Changing a minibinder for an HI0074 family protein

The target is an HI0074 family nucleotidyltransferase substrate binding protein from Bacteroidota.

Target sequence: MENLSEKRDKLNEAVQLCTIHCQRMSFAWEKIKIHFPLDREKYIRLKPEELSFFDQLIFRFSKLQDSMGGRLFPAILENLGEEVKRLPFIDRLVKLEELEIITSADDWILLRETRNIVTHEYPFITDEVIQGLNLLSKHYQLITEIWEEVENYIESRFGK

Starting binder: NSYDLRRAVVRFLLYAFRRAKAHVAANSGSDYYDYDNPEARRTVILLVTEAFRRFLEELRAQGASEEDIEIAIEIFENFIRLMQ

Predicted complex (target, then binder):
Amino acid sequence: MENLSEKRDKLNEAVQLCTIHCQRMSFAWEKIKIHFPLDREKYIRLKPEELSFFDQLIFRFSKLQDSMGGRLFPAILENLGEEVKRLPFIDRLVKLEELEIITSADDWILLRETRNIVTHEYPFITDEVIQGLNLLSKHYQLITEIWEEVENYIESRFGK
Amino acid sequence: NSYDLRRAVVRFLLYAFRRAKAHVAANSGSDYYDYDNPEARRTVILLVTEAFRRFLEELRAQGASEEDIEIAIEIFENFIRLMQ
Repeated sequence: MENLSEKRDKLNEAVQLCTIHCQRMSFAWEKIKIHFPLDREKYIRLKPEELSFFDQLIFRFSKLQDSMGGRLFPAILENLGEEVKRLPFIDRLVKLEELEIITSADDWILLRETRNIVTHEYPFITDEVIQGLNLLSKHYQLITEIWEEVENYIESRFGK
Repeated sequence: NSYDLRRAVVRFLLYAFRRAKAHVAANSGSDYYDYDNPEARRTVILLVTEAFRRFLEELRAQGASEEDIEIAIEIFENFIRLMQ
């Protein structure tokens, strides 16, 4: 049984982790955003340094999702008094939506589908992976907005 | 396009999930869904699965390709894993 101090520490650690992933995701995005919309011909011409920023973007997009979904969301709910261990992932999202901590559970699930598309065969470039990268470029704004909404909620509710 | 299909499937599955939970709660005489009850969770999964089967029939009726059907099924399988 975790005490209140341990639940708050988990929340603070999750915020720090999400902040790092978001910052590094944004750094990579700024280096390569000019290449979107992407096609196979553009991708083949990318220099190794540019490919490294694509790798970072994809990695951080995935890690920010994992950190928010697997650490931050449960930590928020625990600090609100919920017993999250008995909540499946979907129920966590729906509860966060009902509490107006996130605007849309379906938007979050779509972010996961975008990650799945990209990571299915990356770094092998298929038409599907190219399409997935272009979806990721649109979903970059979406995940950043969700992170900011959640961060603002945490600051308002728990920041003293 | 592929994105529009994925969005439609995800929205449908969430709708089906919410409806299934409400149905199970109502059958237990409560407005509250008991997600600690394994039988309740299994019933919700079965209801969502049945609803999805009908959704696929509708997709086929609207002319969905086999590739579209495969995409929808993959999203459904991922969604079911998130329900567990």

All structures and binding effects here are computed, not measured.

The first mutant changes the binder's lysine 21 to glutamate and isoleucine 75 to leucine. Lys21 forms a salt bridge with the target's Asp91, and Ile75 rests against its Glu113. The calculation disfavors the pair. Leu75 keeps its contact, but Glu21 puts one negative charge beside another, the likelier problem.

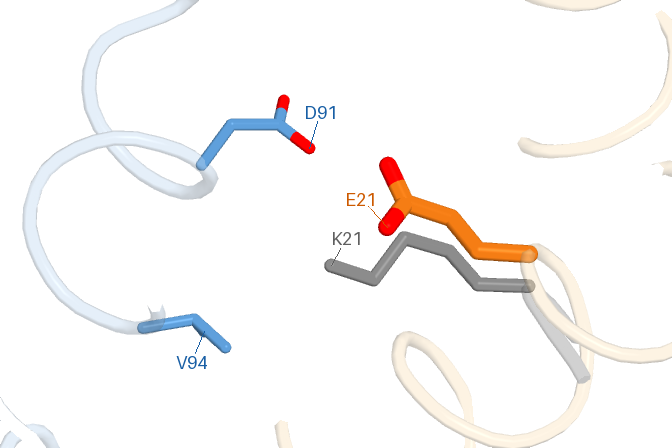
Lysine 21 to glutamate near Asp91 and Val94, with the old side chain gray, the new one orange and target residues blue. Only one of the repeated predictions is pictured each time, with dashes for its possible hydrogen bonds; some don't hold up in repeat predictions, and the text doesn't count them.

Next, phenylalanine 17 goes to leucine and phenylalanine 79 to tyrosine. Both rings touch the target's Ile90; Phe17 also reaches Asp91 and Val94, and Phe79 reaches Ile109. This is a much poorer predicted binder. Each replacement keeps only Ile90, and the binder's Leu14 also loses Ile109, suggesting a loosened hydrophobic patch.

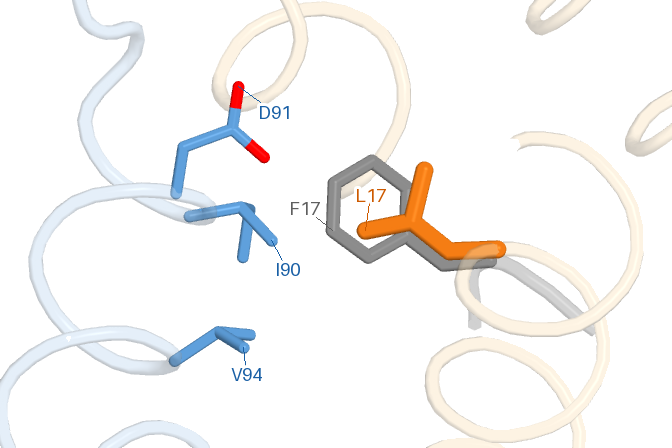
Phenylalanine 17 to leucine, with the target's Ile90, Asp91 and Val94.

Phenylalanine 17 to histidine comes with leucine 82 to methionine. Leu82 lies against the target's Phe89, Ile90 and Arg112, and its backbone hydrogen bonds to those of the first two. The changes are predicted to improve binding, and this becomes the parent sequence. His17 touches only Ile90, while Met82 keeps the backbone bonds and contacts Phe89 and Ile109. Flexible methionine may fit the patch better, though neither change is tested alone.

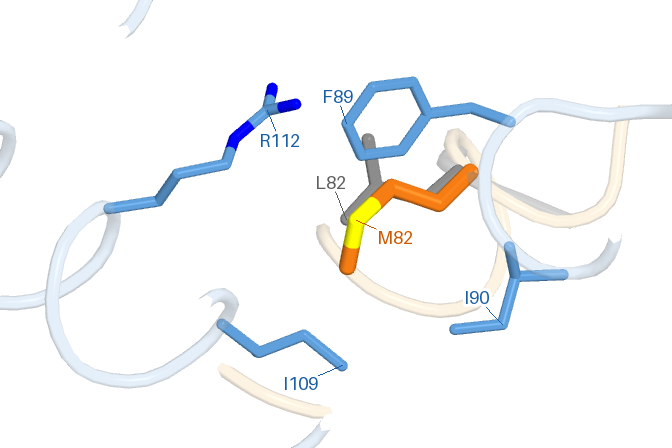
Leucine 82 to methionine among the target's Phe89, Ile90, Ile109 and Arg112.

Leucine 14 to histidine and methionine 82 to aspartate replace two residues touching the target's Ile109; Leu14 also meets Ile90, Ala105 and Asp106. Predicted binding is impaired. His14 hydrogen bonds to Asp106 and Asp82 pairs with the target's Arg112, but both leave Ile109, and the binder's Arg11 loses its salt bridge to Asp106. The new polar contacts apparently cannot repay those losses.

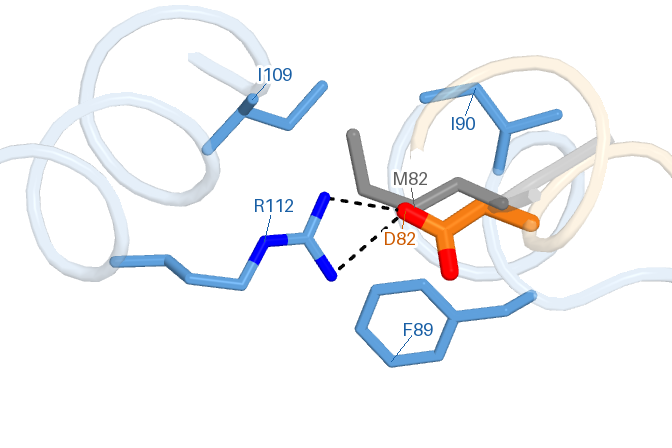
Methionine 82 to aspartate, with the target's Phe89, Ile90, Ile109 and Arg112.

Another mutant takes glutamate 74 to aspartate and phenylalanine 79 to leucine. Glu74 has no lasting contact, whereas Phe79 sits on the target's Ile90 and Ile109. It is disfavored by the calculation. Leu79 only grazes Ile109, and Asp74 lies near the target's Glu113, so lost packing and repulsion could both contribute.

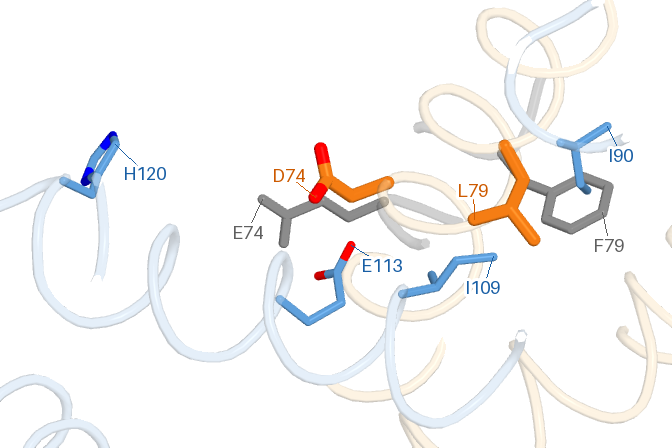
Phenylalanine 79 to leucine and glutamate 74 to aspartate, near the target's Ile90, Ile109, Glu113 and His120.

Tyrosine 3 to asparagine and isoleucine 75 to phenylalanine alter contacts with the target's Leu135 and Glu113, respectively. Predicted binding stays about level, so the parent sequence stands. Asn3 hardly reaches Leu135, while Phe75 adds the target's Leu110. The effects may cancel, or both may be small.

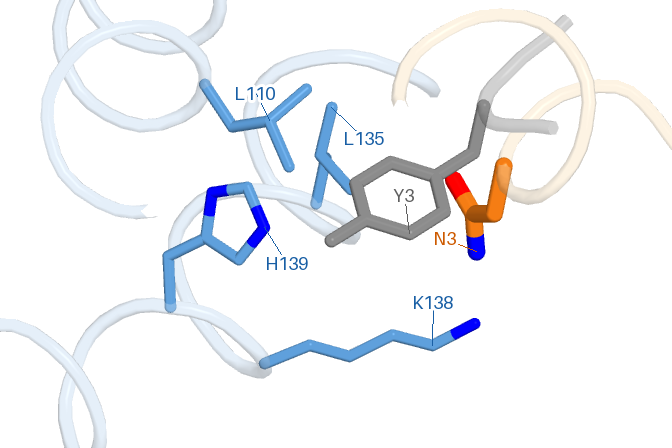
Tyrosine 3 to asparagine, with the target's Leu110, Leu135, Lys138 and His139.

Now arginine 6 goes to phenylalanine and arginine 7 to glutamine. Arg6 pairs with the target's Glu113 and touches Ile117; Arg7 lies on its Leu110. The calculation strongly disfavors this mutant. The nonpolar contacts of both positions survive, but the salt bridge goes, as does some packing by the binder's Ile75 and Phe79. Removing positive charges beside an acidic surface is a plausible cause.

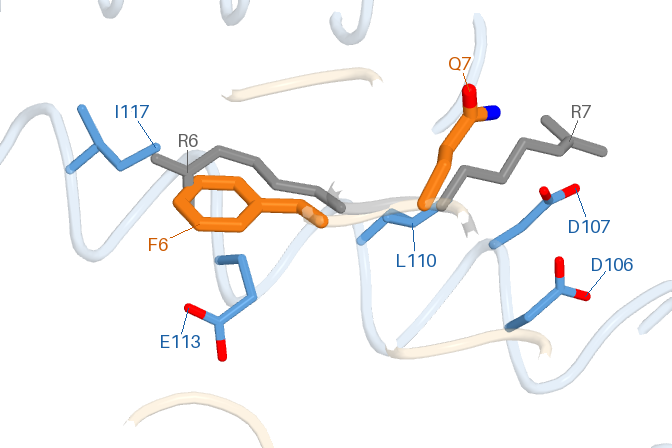
Arginine 6 to phenylalanine and arginine 7 to glutamine, facing the target's Asp106, Asp107, Leu110, Glu113 and Ile117.

Glutamate 67 to aspartate and glutamate 74 to isoleucine involve residues with no steady hold on the target. The prediction hardly moves. Neither replacement makes a lasting contact, which probably explains the indifference.

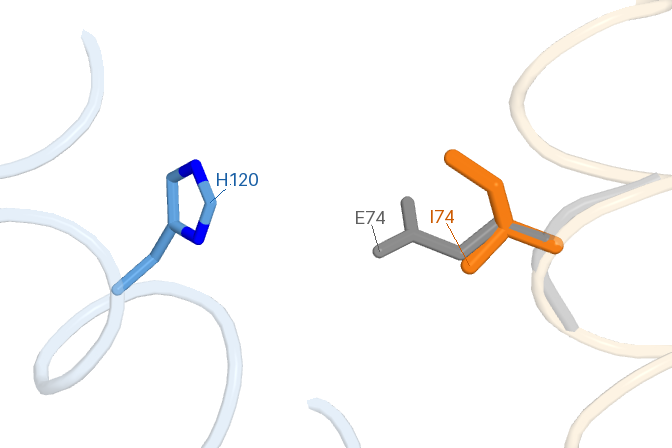
Glutamate 74 to isoleucine near the target's His120.

At the binder's tail, methionine 82 goes to tyrosine and glutamine 84 to methionine. Met82 contacts the target's Phe89 and Ile109, and Gln84 brushes its Pro88. The result is an equivalent predicted binder and is not kept. Met84 remains marginal, while Tyr82 adds packing on Ile90 and Arg112 and a hydrogen bond to the latter. Extra contacts need not bring a predicted gain.

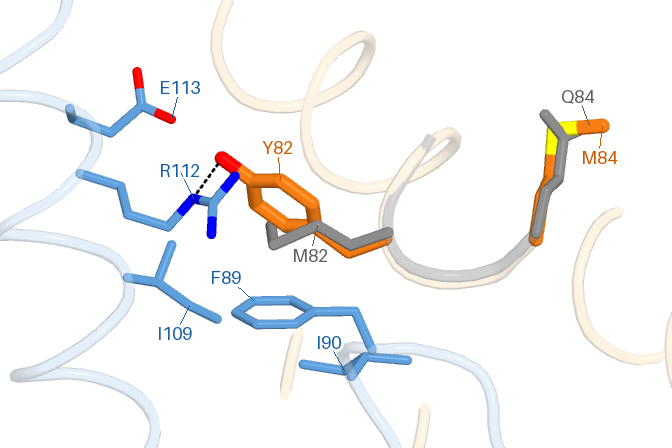
Methionine 82 to tyrosine and glutamine 84 to methionine, with the target's Phe89, Ile90, Ile109, Arg112 and Glu113.

Arginine 7 to asparagine is paired with aspartate 34 to serine. Arg7 touches the target's Leu110, while Asp34, in a loop, has no regular partner. These changes are predicted to impair binding severely. Asn7 keeps Leu110, and the loop gains contacts with the target's Arg86, although the binder's Tyr35 leaves Asp91. The contacts explain little, but losing charge near the target's Asp106 and Asp107 may matter.

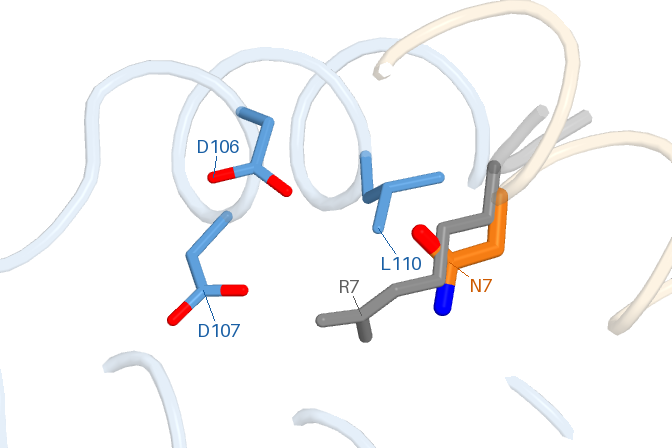
Arginine 7 to asparagine beside the target's Asp106, Asp107 and Leu110.

Arginine 11 to glutamate and leucine 14 to alanine replace a salt bridge partner of the target's Asp106 and a side chain spanning Ile90, Ala105, Asp106 and Ile109. This makes a poorer predicted binder. Both new residues just skim Asp106. Alanine is probably too short to cover the hydrophobic patch, and glutamate cannot pair with an acid.

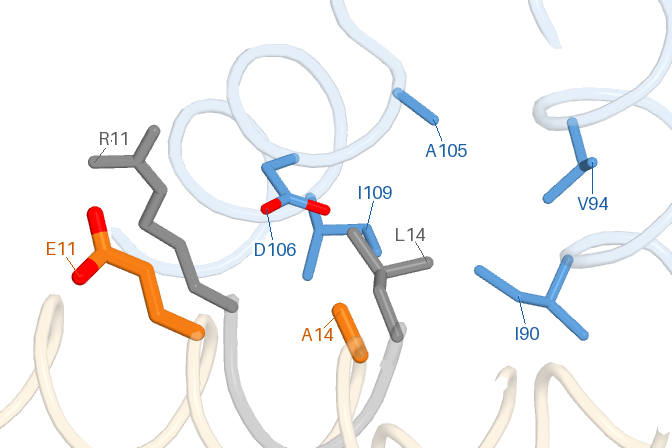
Leucine 14 to alanine and arginine 11 to glutamate, with the target's Ile90, Val94, Ala105, Asp106 and Ile109.

The following mutant changes arginine 7 to tryptophan and arginine 11 to lysine, at contacts with the target's Leu110 and Asp106, respectively. Predicted binding falls sharply. Trp7 still lies on Leu110, but Lys11 loses the salt bridge despite its charge. The binder's Arg6 gains one to the target's Glu128, evidently too little compensation. Suspicion again falls on losing Arg7.

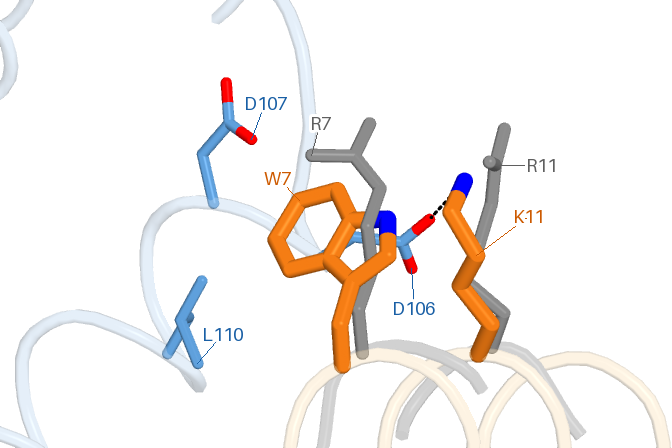
Arginine 7 to tryptophan and arginine 11 to lysine, near the target's Asp106, Asp107 and Leu110.

Aspartate 36 to arginine comes with isoleucine 75 to serine. Asp36 pairs with the target's Arg86, and Ile75 leans on its Glu113. The calculation has no clear preference, leaving the parent sequence in place. Arg36 finds no partner, while Ser75 hydrogen bonds to Glu113. The loop's salt bridge seems dispensable, or else is offset.

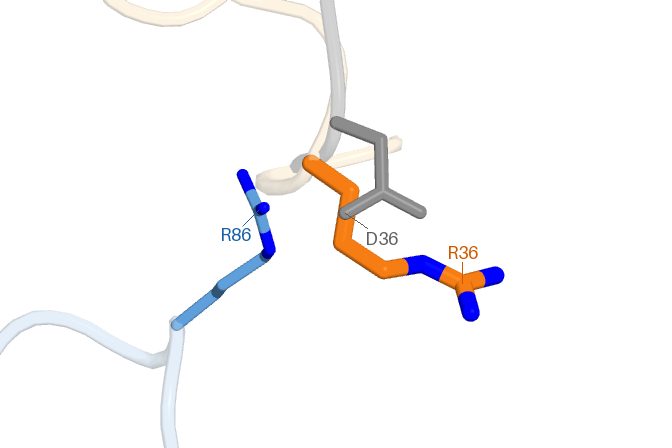
Aspartate 36 to arginine beside the target's Arg86.

Arginine 6 to phenylalanine returns, alongside tyrosine 35 to methionine. Arg6 meets the target's Glu113 and Ile117, and Tyr35 its Arg86, Leu87 and Asp91. The pair is heavily disfavored by the calculation. Met35 loses Arg86. Phe6 settles on Ile109, Leu110 and Glu113 without a salt bridge, while the binder's Arg7 and Ile75 lose their packing. Both mutants carrying Phe6 fare badly, hinting that the ring disturbs its neighbors.

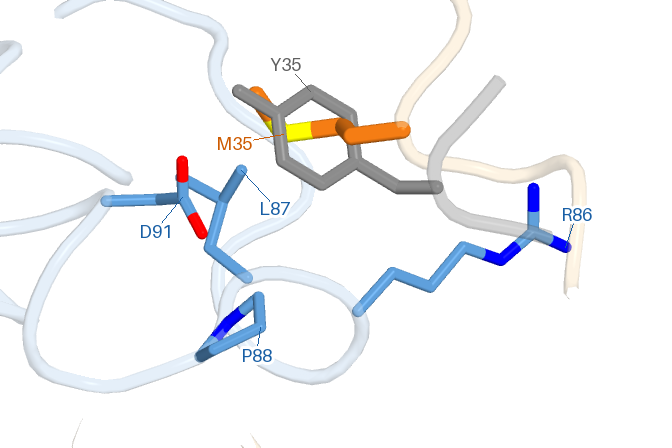
Tyrosine 35 to methionine, with the target's Arg86, Leu87, Pro88 and Asp91.

Glutamate 67 to arginine and phenylalanine 79 to tyrosine combine a noncontacting position with one on the target's Ile90 and Ile109. The mutant is a poorer predicted binder. Arg67 gains a salt bridge to the target's Glu128 and Tyr79 keeps both isoleucines, so the contacts offer no explanation. A hydroxyl may be unwelcome in this greasy spot.

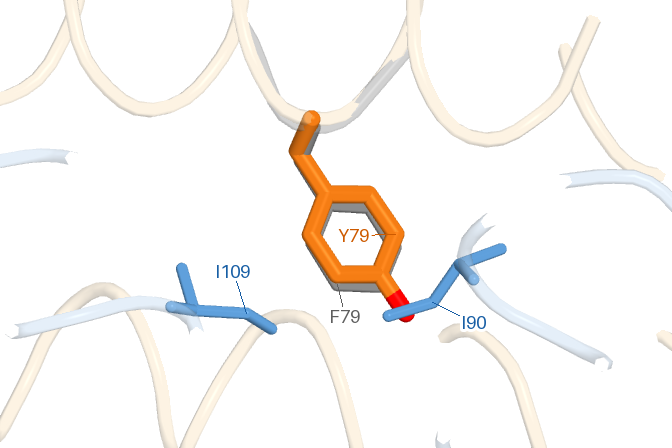
Phenylalanine 79 to tyrosine against the target's Ile90 and Ile109.

Next come arginine 11 to asparagine and methionine 82 to alanine. Arg11 pairs with the target's Asp106, and Met82 touches its Phe89 and Ile109. Predicted binding is essentially unchanged, and neither change is kept. Asn11 loses the salt bridge, while Ala82 retains the backbone bonds and touches Phe89 and Ile90. Arg11 thus looks replaceable, pointing to its partner changes in the earlier mutants.

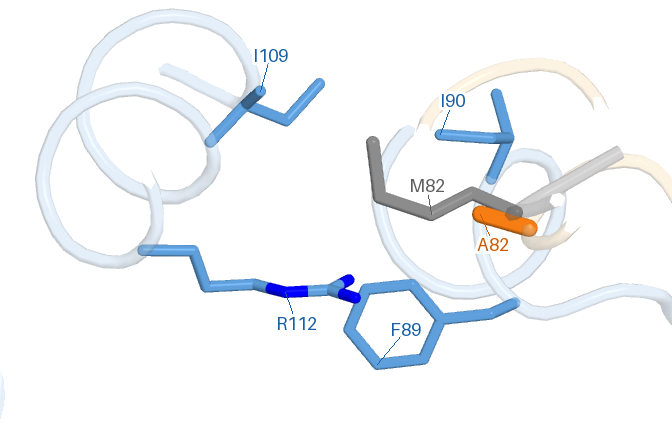
Methionine 82 to alanine, with the target's Phe89, Ile90, Ile109 and Arg112.

Arginine 6 to lysine and arginine 7 to leucine revisit the residues on the target's Glu113, Ile117 and Leu110. The changes are predicted to impair binding. Leu7 keeps Leu110, but Lys6 makes only glancing contacts and no salt bridge. Arginine's reach and broad charged tip may suit this surface better.

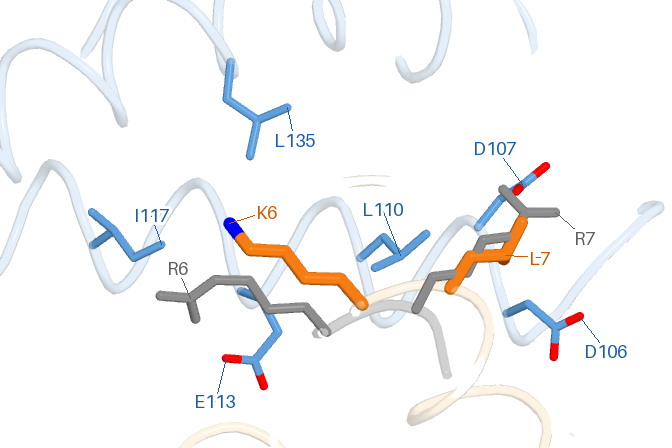
Arginine 6 to lysine and arginine 7 to leucine, with the target's Asp106, Asp107, Leu110, Glu113, Ile117 and Leu135.

Tyrosine 3 to glutamate is joined by valine 44 to alanine. Tyr3 rests on the target's Leu135, and Val44 has no steady contact. The calculation favors this mutant, and both changes are kept. Glu3 hydrogen bonds to the target's His139, near Lys138, a setting that should suit an acid. That is the likelier source of the gain, though Ala44, still making no contact, could act indirectly.

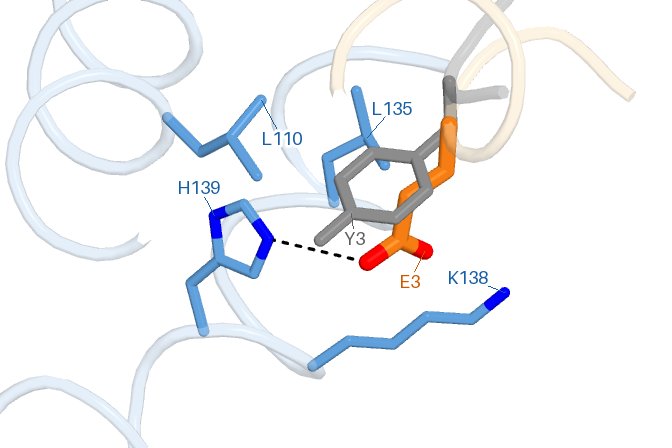
Tyrosine 3 to glutamate near the target's Leu110, Leu135, Lys138 and His139.

This is the best design overall, a far better predicted binder than the start, with a confidently modelled interface. It carries Glu3, His17, Ala44 and Met82.

Final binder: NSEDLRRAVVRFLLYAHRRAKAHVAANSGSDYYDYDNPEARRTAILLVTEAFRRFLEELRAQGASEEDIEIAIEIFENFIRMMQ

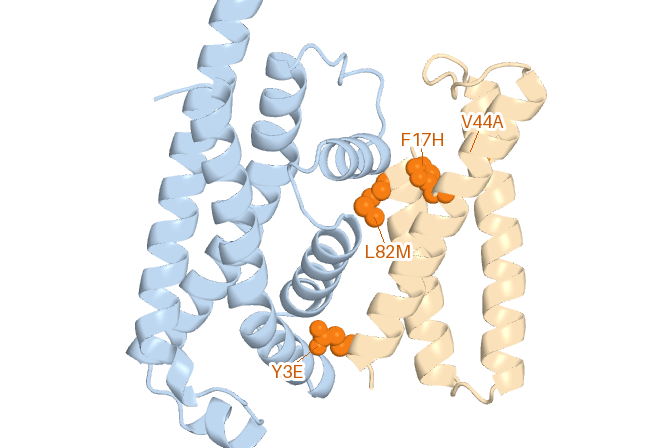
The final complex, with the target pale blue, the binder pale orange and side chains that differ from the start as orange spheres.

The predictions favor nonpolar cover for the target's Ile90 and Ile109, supplied by the binder's Leu14 and Phe79, with Val10 alongside. Binder position 82 makes backbone hydrogen bonds to the target's Phe89 and Ile90 and appears to accept methionine, tyrosine or alanine, though the aspartate mutant is disfavored.

Around that patch, they favor positive side chains facing the target's acids. In the final model, the binder's Arg7 pairs with Asp106 and Asp107, Arg11 with Asp106, and Lys21 with Asp91, which also hydrogen bonds to the binder's His17 and Tyr35. At the edge, the binder's Glu3 suits the target's His139.

The changes to avoid are replacing the binder's Arg6 or Arg7, shrinking Leu14 or Phe79 or making them more polar, and placing an acid opposite the target's Asp91. Because every mutant carries paired changes, these preferences for individual residues remain inferences.